The surface this binder covers is a stretch of β-sheet on a bacterial DUF4258 domain-containing protein, where isoleucine, leucine and tyrosine side chains lie beside a short helix and loops rich in lysine and arginine. The binder is a 66-residue miniprotein that lays two helices across it. Every structure and outcome here is computed, reflecting the predicted quality of the interface with no experiment behind it.

The target sequence: MEDKPTTYNVAITVNDHSISTVRIGRHYLMKHASYMNDQLILELVKILDGGNFPVNSTTNGIDYYVADVILDDPGKIYRIIWLFEGESLEILGVINTYRRKKKGKS

The starting binder: MTREMIILQTALDALQKKMNVLMYEIFKLEEAGTDKARLMEVARLYNGYQDTYEEVDALFNEAAAQ

Computed backbone of the complex, before any changes:
Amino acid sequence: MEDKPTTYNVAITVNDHSISTVRIGRHYLMKHASYMNDQLILELVKILDGGNFPVNSTTNGIDYYVADVILDDPGKIYRIIWLFEGESLEILGVINTYRRKKKGKS
Amino acid sequence: MTREMIILQTALDALQKKMNVLMYEIFKLEEAGTDKARLMEVARLYNGYQDTYEEVDALFNEAAAQ
């Protein structure tokens, strides 16, 4: 049932691209399902609206983007990794998301 | 940043780049749905890198707290 990336409609702008679709991979569920779900990931994506982000890395012609995002709890930093798809770069593909650990401990 | 933090950050950056490539392959294998054995193989490789990333990230956070 959940073997394929899920797809959601949005209306945001990221790196000056008009994004109409978000696709979310399934693999995060193997390790992060206790605190991550597609709805939380969509909230993270919507925070990117209006932003311009540098390419984090390029491998085999694919540009990967990374952002660390805070929602409502400043002690929880989420990392989201994405790329752009589609002929007009209208699709934002979320390939990975996870929560970064808080600073703390000697 | 301290020298230790610089070293750990460099490792995190390298791990992130490798994880990106593996996750993109996973993403495409999920989309295609035609090679479950390869998907499981790449997922195992990715999980190993993610585990390492989490360990290094914890060390970075410990160093940052000092």

The binder's first helix touches the target from Gln16 to Glu31, and its second from Tyr46 onward. Each variant makes one replacement in the working design, the best so far, which is initially the starting binder.

What does A32I, a larger side chain at the end of the first helix, do? It is predicted to be neutral. Alanine and isoleucine both only graze the target's Lys4, so the added bulk seems to find nothing to fill.

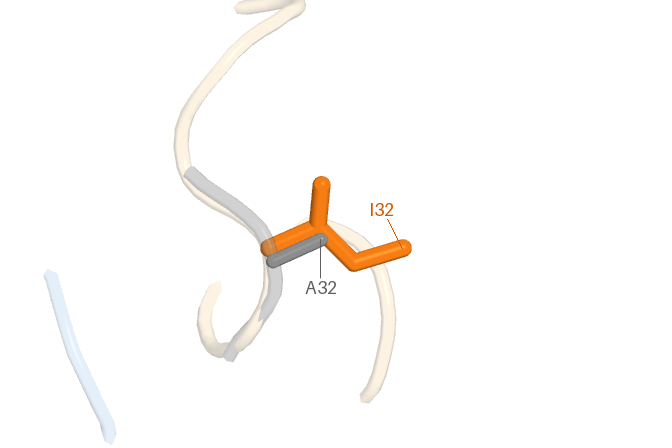
A32I, with the old side chain gray and the new orange; target residues, blue in close-ups, are too distant to appear here. The close-ups each come from a single predicted structure, whose polar contacts are dashed; the text counts only contacts that most of the models share.

Does K17R, exchanging one positive side chain for another, matter? Predicted affinity holds steady. Arginine rests against the target's Ser57 just as lysine does.

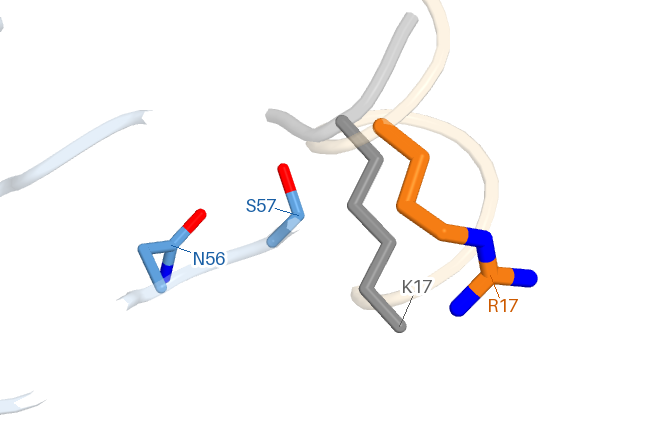
K17R beside the target's Asn56 and Ser57.

And if K17L removes that charge? This variant also scores level with the working design. Leucine keeps the contact with the target's Ser57, suggesting that the charge contributes little here.

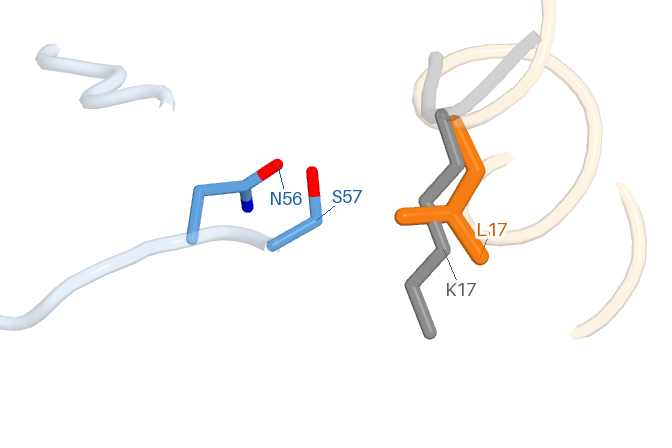
K17L with the target's Asn56 and Ser57.

What happens when E30D shortens an acidic side chain by one carbon? Predicted affinity decreases. The binder's Glu30 lies against the target's Pro5 and Arg26 and hydrogen-bonds to the backbone of its Arg26 and His27. Aspartate only brushes the latter pair. Backbone amides at the start of a helix are good partners for a carboxylate, and the shorter chain probably cannot reach them.

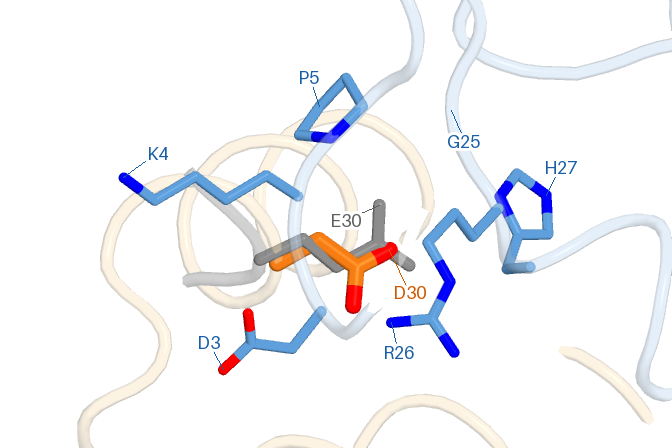
E30D near the target's Pro5, Gly25, Arg26 and His27.

How does Y24L, trading an aromatic ring for an aliphatic chain, fare? The predicted effect is negligible. The binder's Tyr24 sits on the target's Ile62, Tyr64 and Leu83. Leucine lets go of Tyr64 but still covers the others, which is apparently enough for this hydrophobic patch.

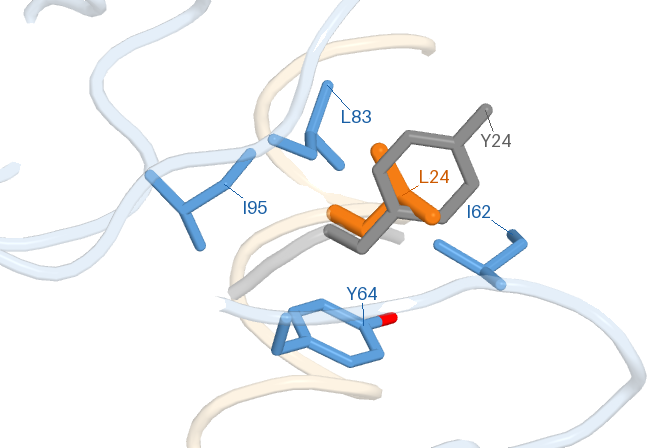
Y24L against the target's Ile62, Tyr64, Leu83 and Ile95.

What about N20T, one helical turn earlier? It makes no clear difference to the prediction. Threonine, also small and polar, takes over asparagine's contact with the target's Tyr64. The hydrogen bond from the binder's Gln16 to the target's Tyr98 disappears at no evident cost.

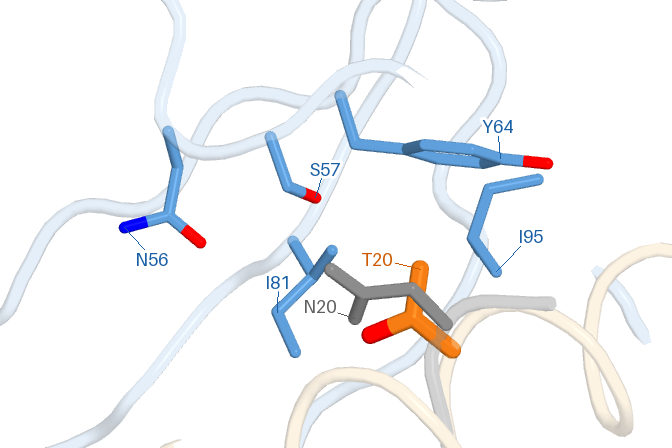
N20T among the target's Asn56, Ser57, Tyr64 and Ile81.

What follows when F27L removes another ring from the first helix? Predicted affinity is about the same. The binder's Phe27 spans the target's Pro5, Arg23, Gly25 and Ile95, whereas leucine retains only Pro5. The contacts do not explain why so much packing can be spared.

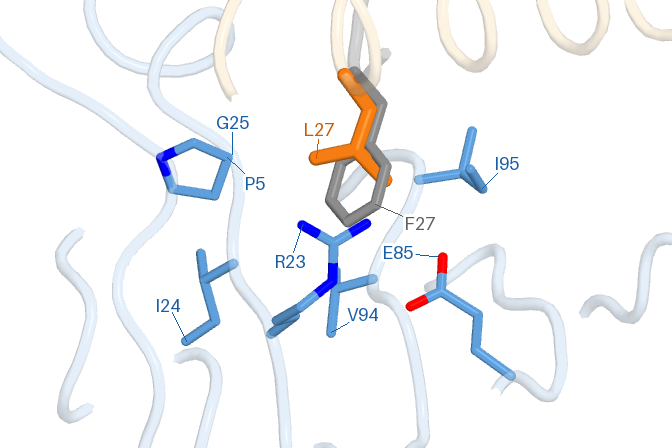
F27L with the target's Pro5, Arg23, Gly25 and Ile95.

Suppose G33W puts tryptophan in the loop between the binder's helices: what then? The replacement is predicted to be deleterious. Glycine hardly reaches the target's Lys4, while tryptophan presses on its Asp3, Lys4, Pro5 and Arg26. The binder shifts and gains packing elsewhere, but its Gln16 loses hydrogen bonds to the target's Arg79 and Tyr98, and its Lys17 leaves the target's Ser57. The new contacts seem not to repay those displaced.

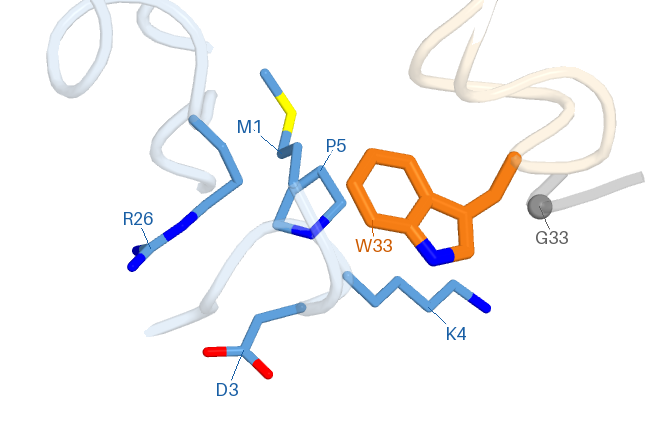
G33W beside the target's Asp3, Lys4, Pro5 and Arg26.

What does added bulk do early in the first helix, with L12F? It is predicted to be neutral. Leucine skims the target's Arg100, while phenylalanine lies against both that residue and Arg79, and the binder's Tyr53 gains a hydrogen bond to the target's Tyr98. Packing against flexible arginines at the rim may be worth little.

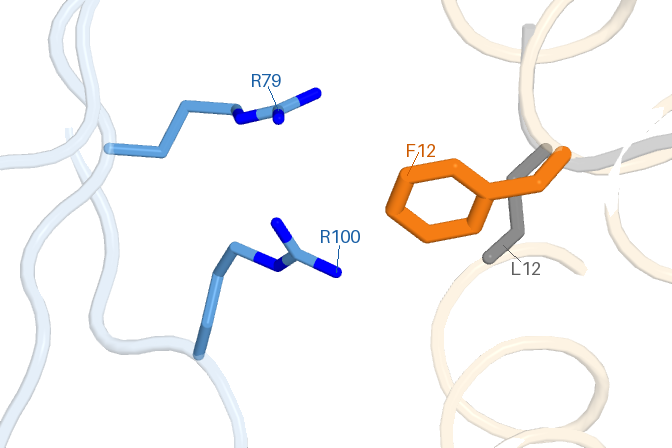
L12F with the target's Arg79 and Arg100.

How does the sheet respond to the positive charge of Y24R? This replacement is predicted to destabilize the complex. Arginine keeps the target's Ile62 and Tyr64 but loses its Leu83, and the binder's Gln16 again gives up its hydrogen bonds. Since leucine is tolerated at position 24, the likely trouble is a charge on a hydrophobic patch rather than the missing ring.

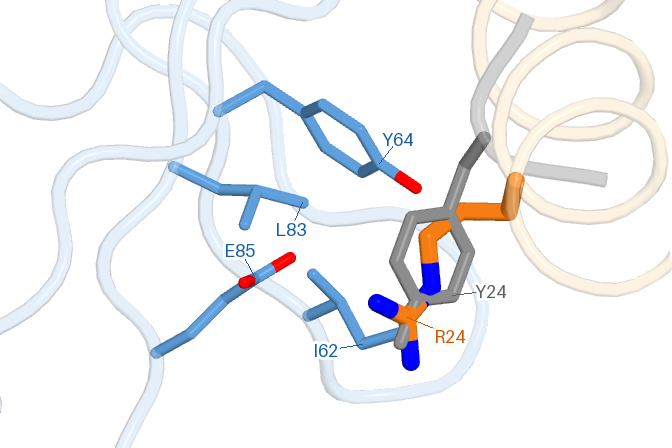
Y24R near the target's Ile62, Tyr64, Leu83 and Glu85.

What if Q16I makes a polar position on the first helix hydrophobic? The variant scores below the working design. The binder's Gln16 hydrogen-bonds to the target's Arg79 and Tyr98. An isoleucine side chain cannot do so, and its faint contact with the target's Asn56 and Ile81 apparently offers little in return.

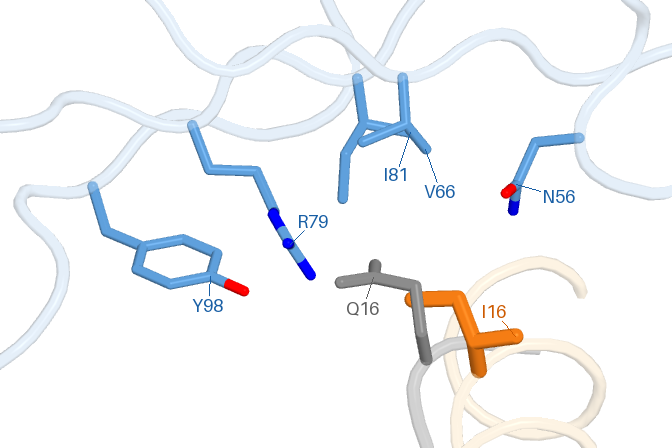
Q16I among the target's Asn56, Arg79, Ile81 and Tyr98.

On the second helix, what comes of the smaller side chain in N47S? Predicted affinity increases, and this variant takes over from the starting binder as the working design. The binder's Asn47 hydrogen-bonds to the target's His27 and leans on its Lys31, whereas serine scarcely meets Lys31. Meanwhile the binder's Met23 moves from the target's His27 to its Ile81, and the binder's Tyr24 reaches the target's Ile95. The smaller residue may let the first helix settle onto the sheet, although the binder's Gln16 loses its bond to the target's Tyr98.

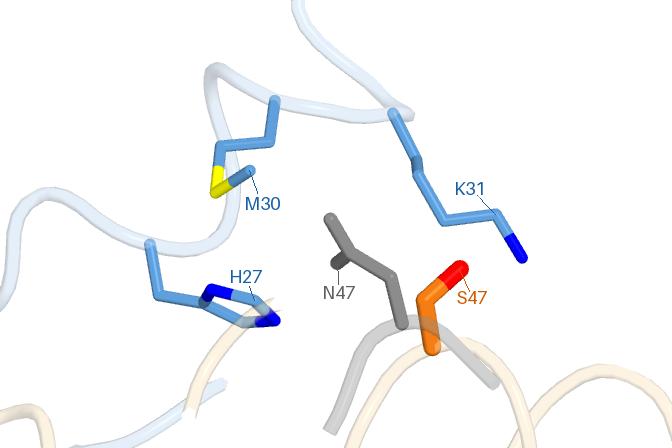
N47S beside the target's His27, Met30 and Lys31.

How does Q16H, which offers a polar ring in place of an amide, compare? Predicted affinity decreases sharply. The binder's Gln16 now rests on the target's Val66 and hydrogen-bonds to its Arg79. Histidine bonds to the target's Asn56 instead, while the binder's Asn20 loses its own bond to that residue and Tyr24 leaves the target's Ile95. Together with Q16I, this suggests that what counts is glutamine's reach to Arg79, beyond polarity alone.

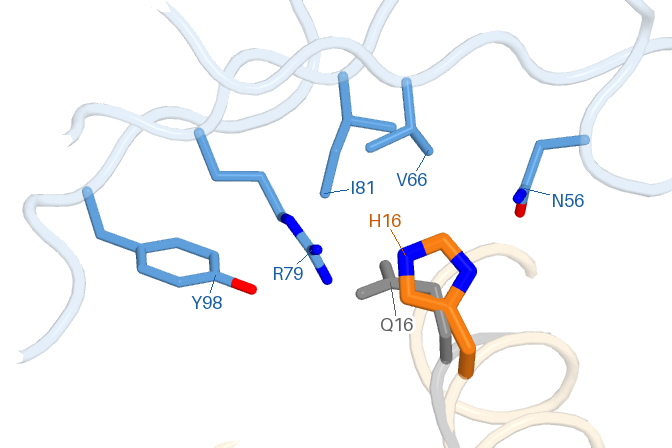
Q16H with the target's Asn56, Val66 and Arg79.

What does E54Y do by placing an aromatic ring on the second helix? The predicted effect is neutral. Glutamate touches the target's Lys101, while tyrosine lies against its His32 and Tyr98 and hydrogen-bonds to the backbone of its Arg99. However, the binder's Met23 and Tyr24 lose the target's Ile81 and Ile95 respectively, so gains and losses may cancel.

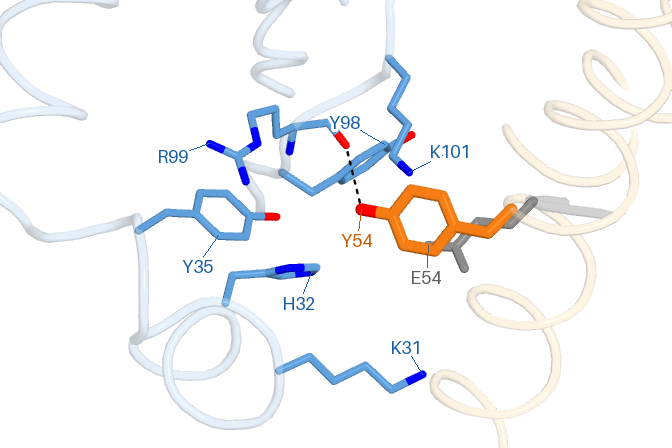
E54Y near the target's His32, Tyr98, Arg99 and Lys101.

Can a hydrophobic side chain stand in for an acid, as in E30L? The predicted effect is negative. Leucine touches only the target's Asp3, giving up glutamate's hydrogen bonds to the backbone of its Arg26 and His27. The binder's Glu31 also loses a backbone hydrogen bond with the target's Lys4. Position 30 appears to need the carboxylate as well as the length.

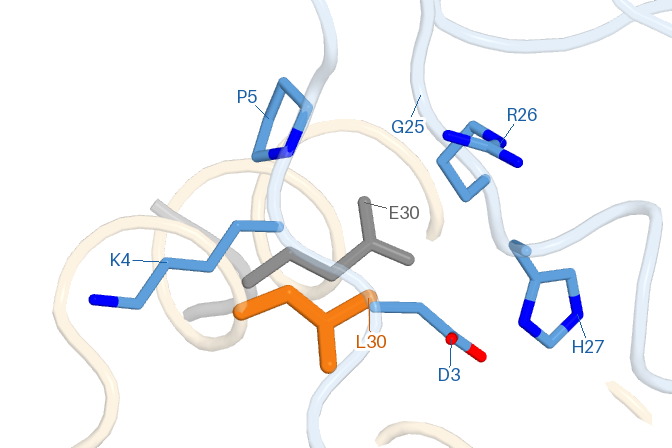
E30L with the target's Asp3, Pro5, Arg26 and His27.

What results when D51Q turns an acid on the second helix into a neutral amide? It is predicted to be beneficial, and it joins N47S in the working design. The binder's Asp51 forms a salt bridge with the target's Lys31, whereas glutamine has no lasting contact with the target. Exposed salt bridges often yield little because water competes for both charges, but the contacts alone do not account for the gain.

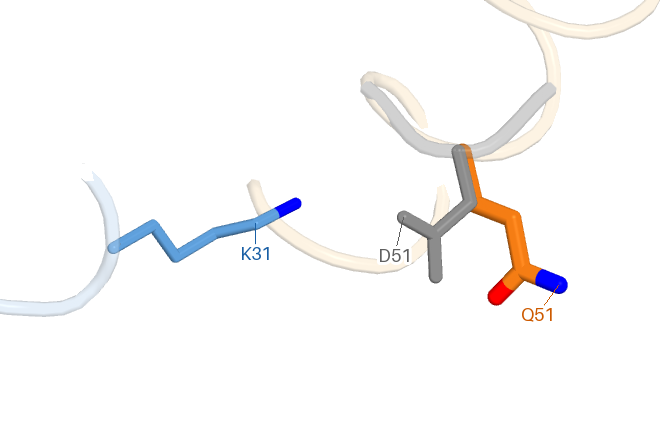
D51Q beside the target's Lys31.

Does E30D behave differently with those replacements in place? It is again predicted to be deleterious, this time strongly. Aspartate loses the hydrogen bonds to the backbone of the target's Arg26 and His27, making only glancing contact with its Asp3, Lys4 and His27. The backbone bond between the binder's Glu31 and the target's Lys4 goes too, which may explain the heavier penalty.

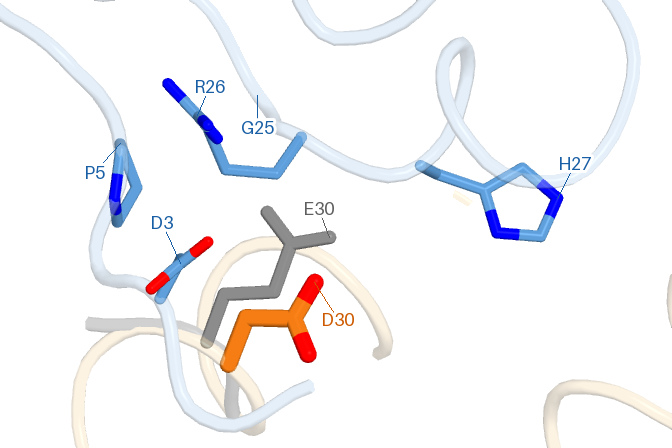
E30D among the target's Asp3, Pro5, Arg26 and His27.

What happens when Y46E exchanges a ring on the second helix for an acid? It is predicted to stabilize the complex and is carried forward. The binder's Tyr46 lies against the target's His27 and hydrogen-bonds to its Asn96. Glutamate stays against His27 and hydrogen-bonds to it instead, while the binder's Gln50 gains packing and a hydrogen bond with the target's Tyr98. A carboxylate is a natural partner for histidine, though either change could underlie the gain.

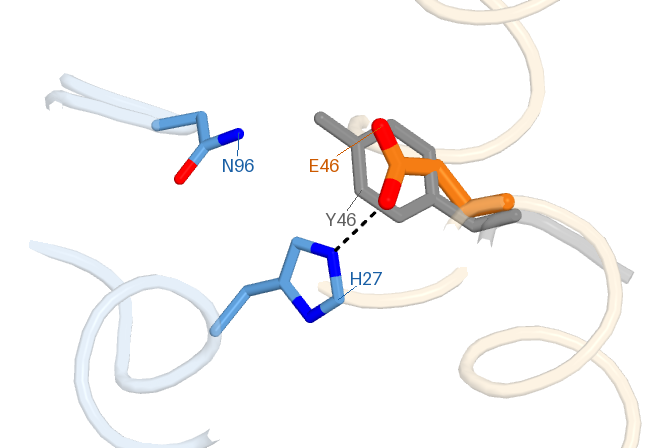
Y46E with the target's His27 and Asn96.

And what of K17Q, a neutral amide on the first helix? Predicted affinity is essentially unchanged, so lysine stays. Glutamine meets the target's Ser57, as lysine, arginine and leucine all do, which suggests an undemanding contact.

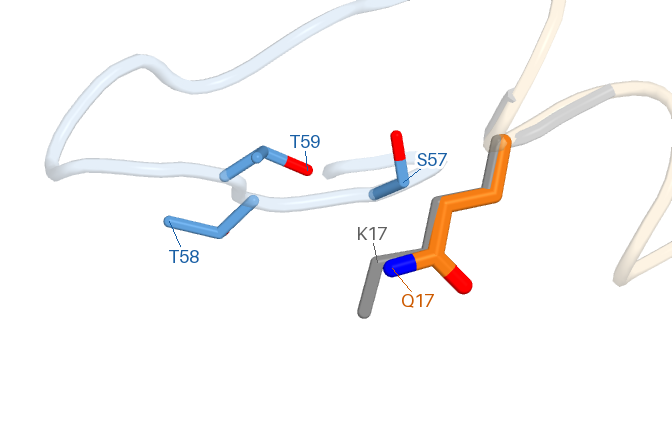
K17Q beside the target's Ser57, Thr58 and Thr59.

The best design overall is N47S+D51Q+Y46E, which scores far above the starting binder and has a confidently predicted interface.

Its sequence: MTREMIILQTALDALQKKMNVLMYEIFKLEEAGTDKARLMEVARLESGYQQTYEEVDALFNEAAAQ

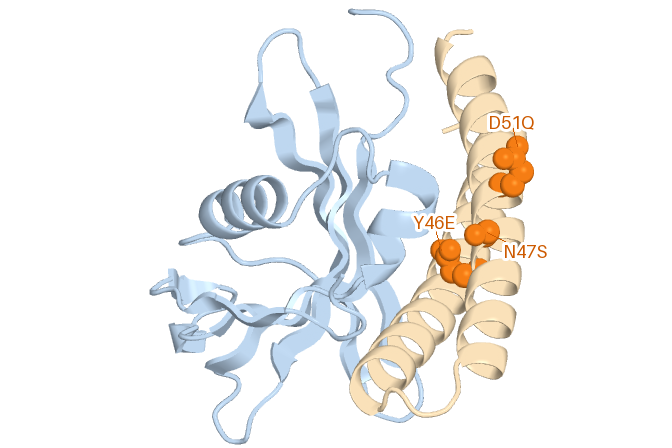
The final complex, with the target pale blue, the binder pale orange and the side chains of N47S+D51Q+Y46E as orange spheres.

What, then, does this target want from a binder? The predictions favor two polar anchors on the first helix: glutamine at 16, reaching the target's Arg79, and glutamate at 30, reaching the backbone of its Arg26 and His27. Between them, the binder's Met23, Tyr24 and Phe27 cover the sheet around the target's Ile62, Tyr64, Ile81, Leu83 and Ile95. Hydrophobic side chains suit this stretch, and leucine serves about as well as the ring at either 24 or 27. On the second helix, the predictions favor glutamate at 46 facing the target's His27, a small serine at 47, and glutamine over aspartate at 51.

Binder positions 12, 17, 20, 32 and 54 accept the replacements tried without a predicted gain, even where contacts are added. The changes the predictions advise against are shortening or removing the acid at 30, putting isoleucine or histidine at 16, placing arginine on the hydrophobic patch at 24, and crowding the loop with tryptophan at 33.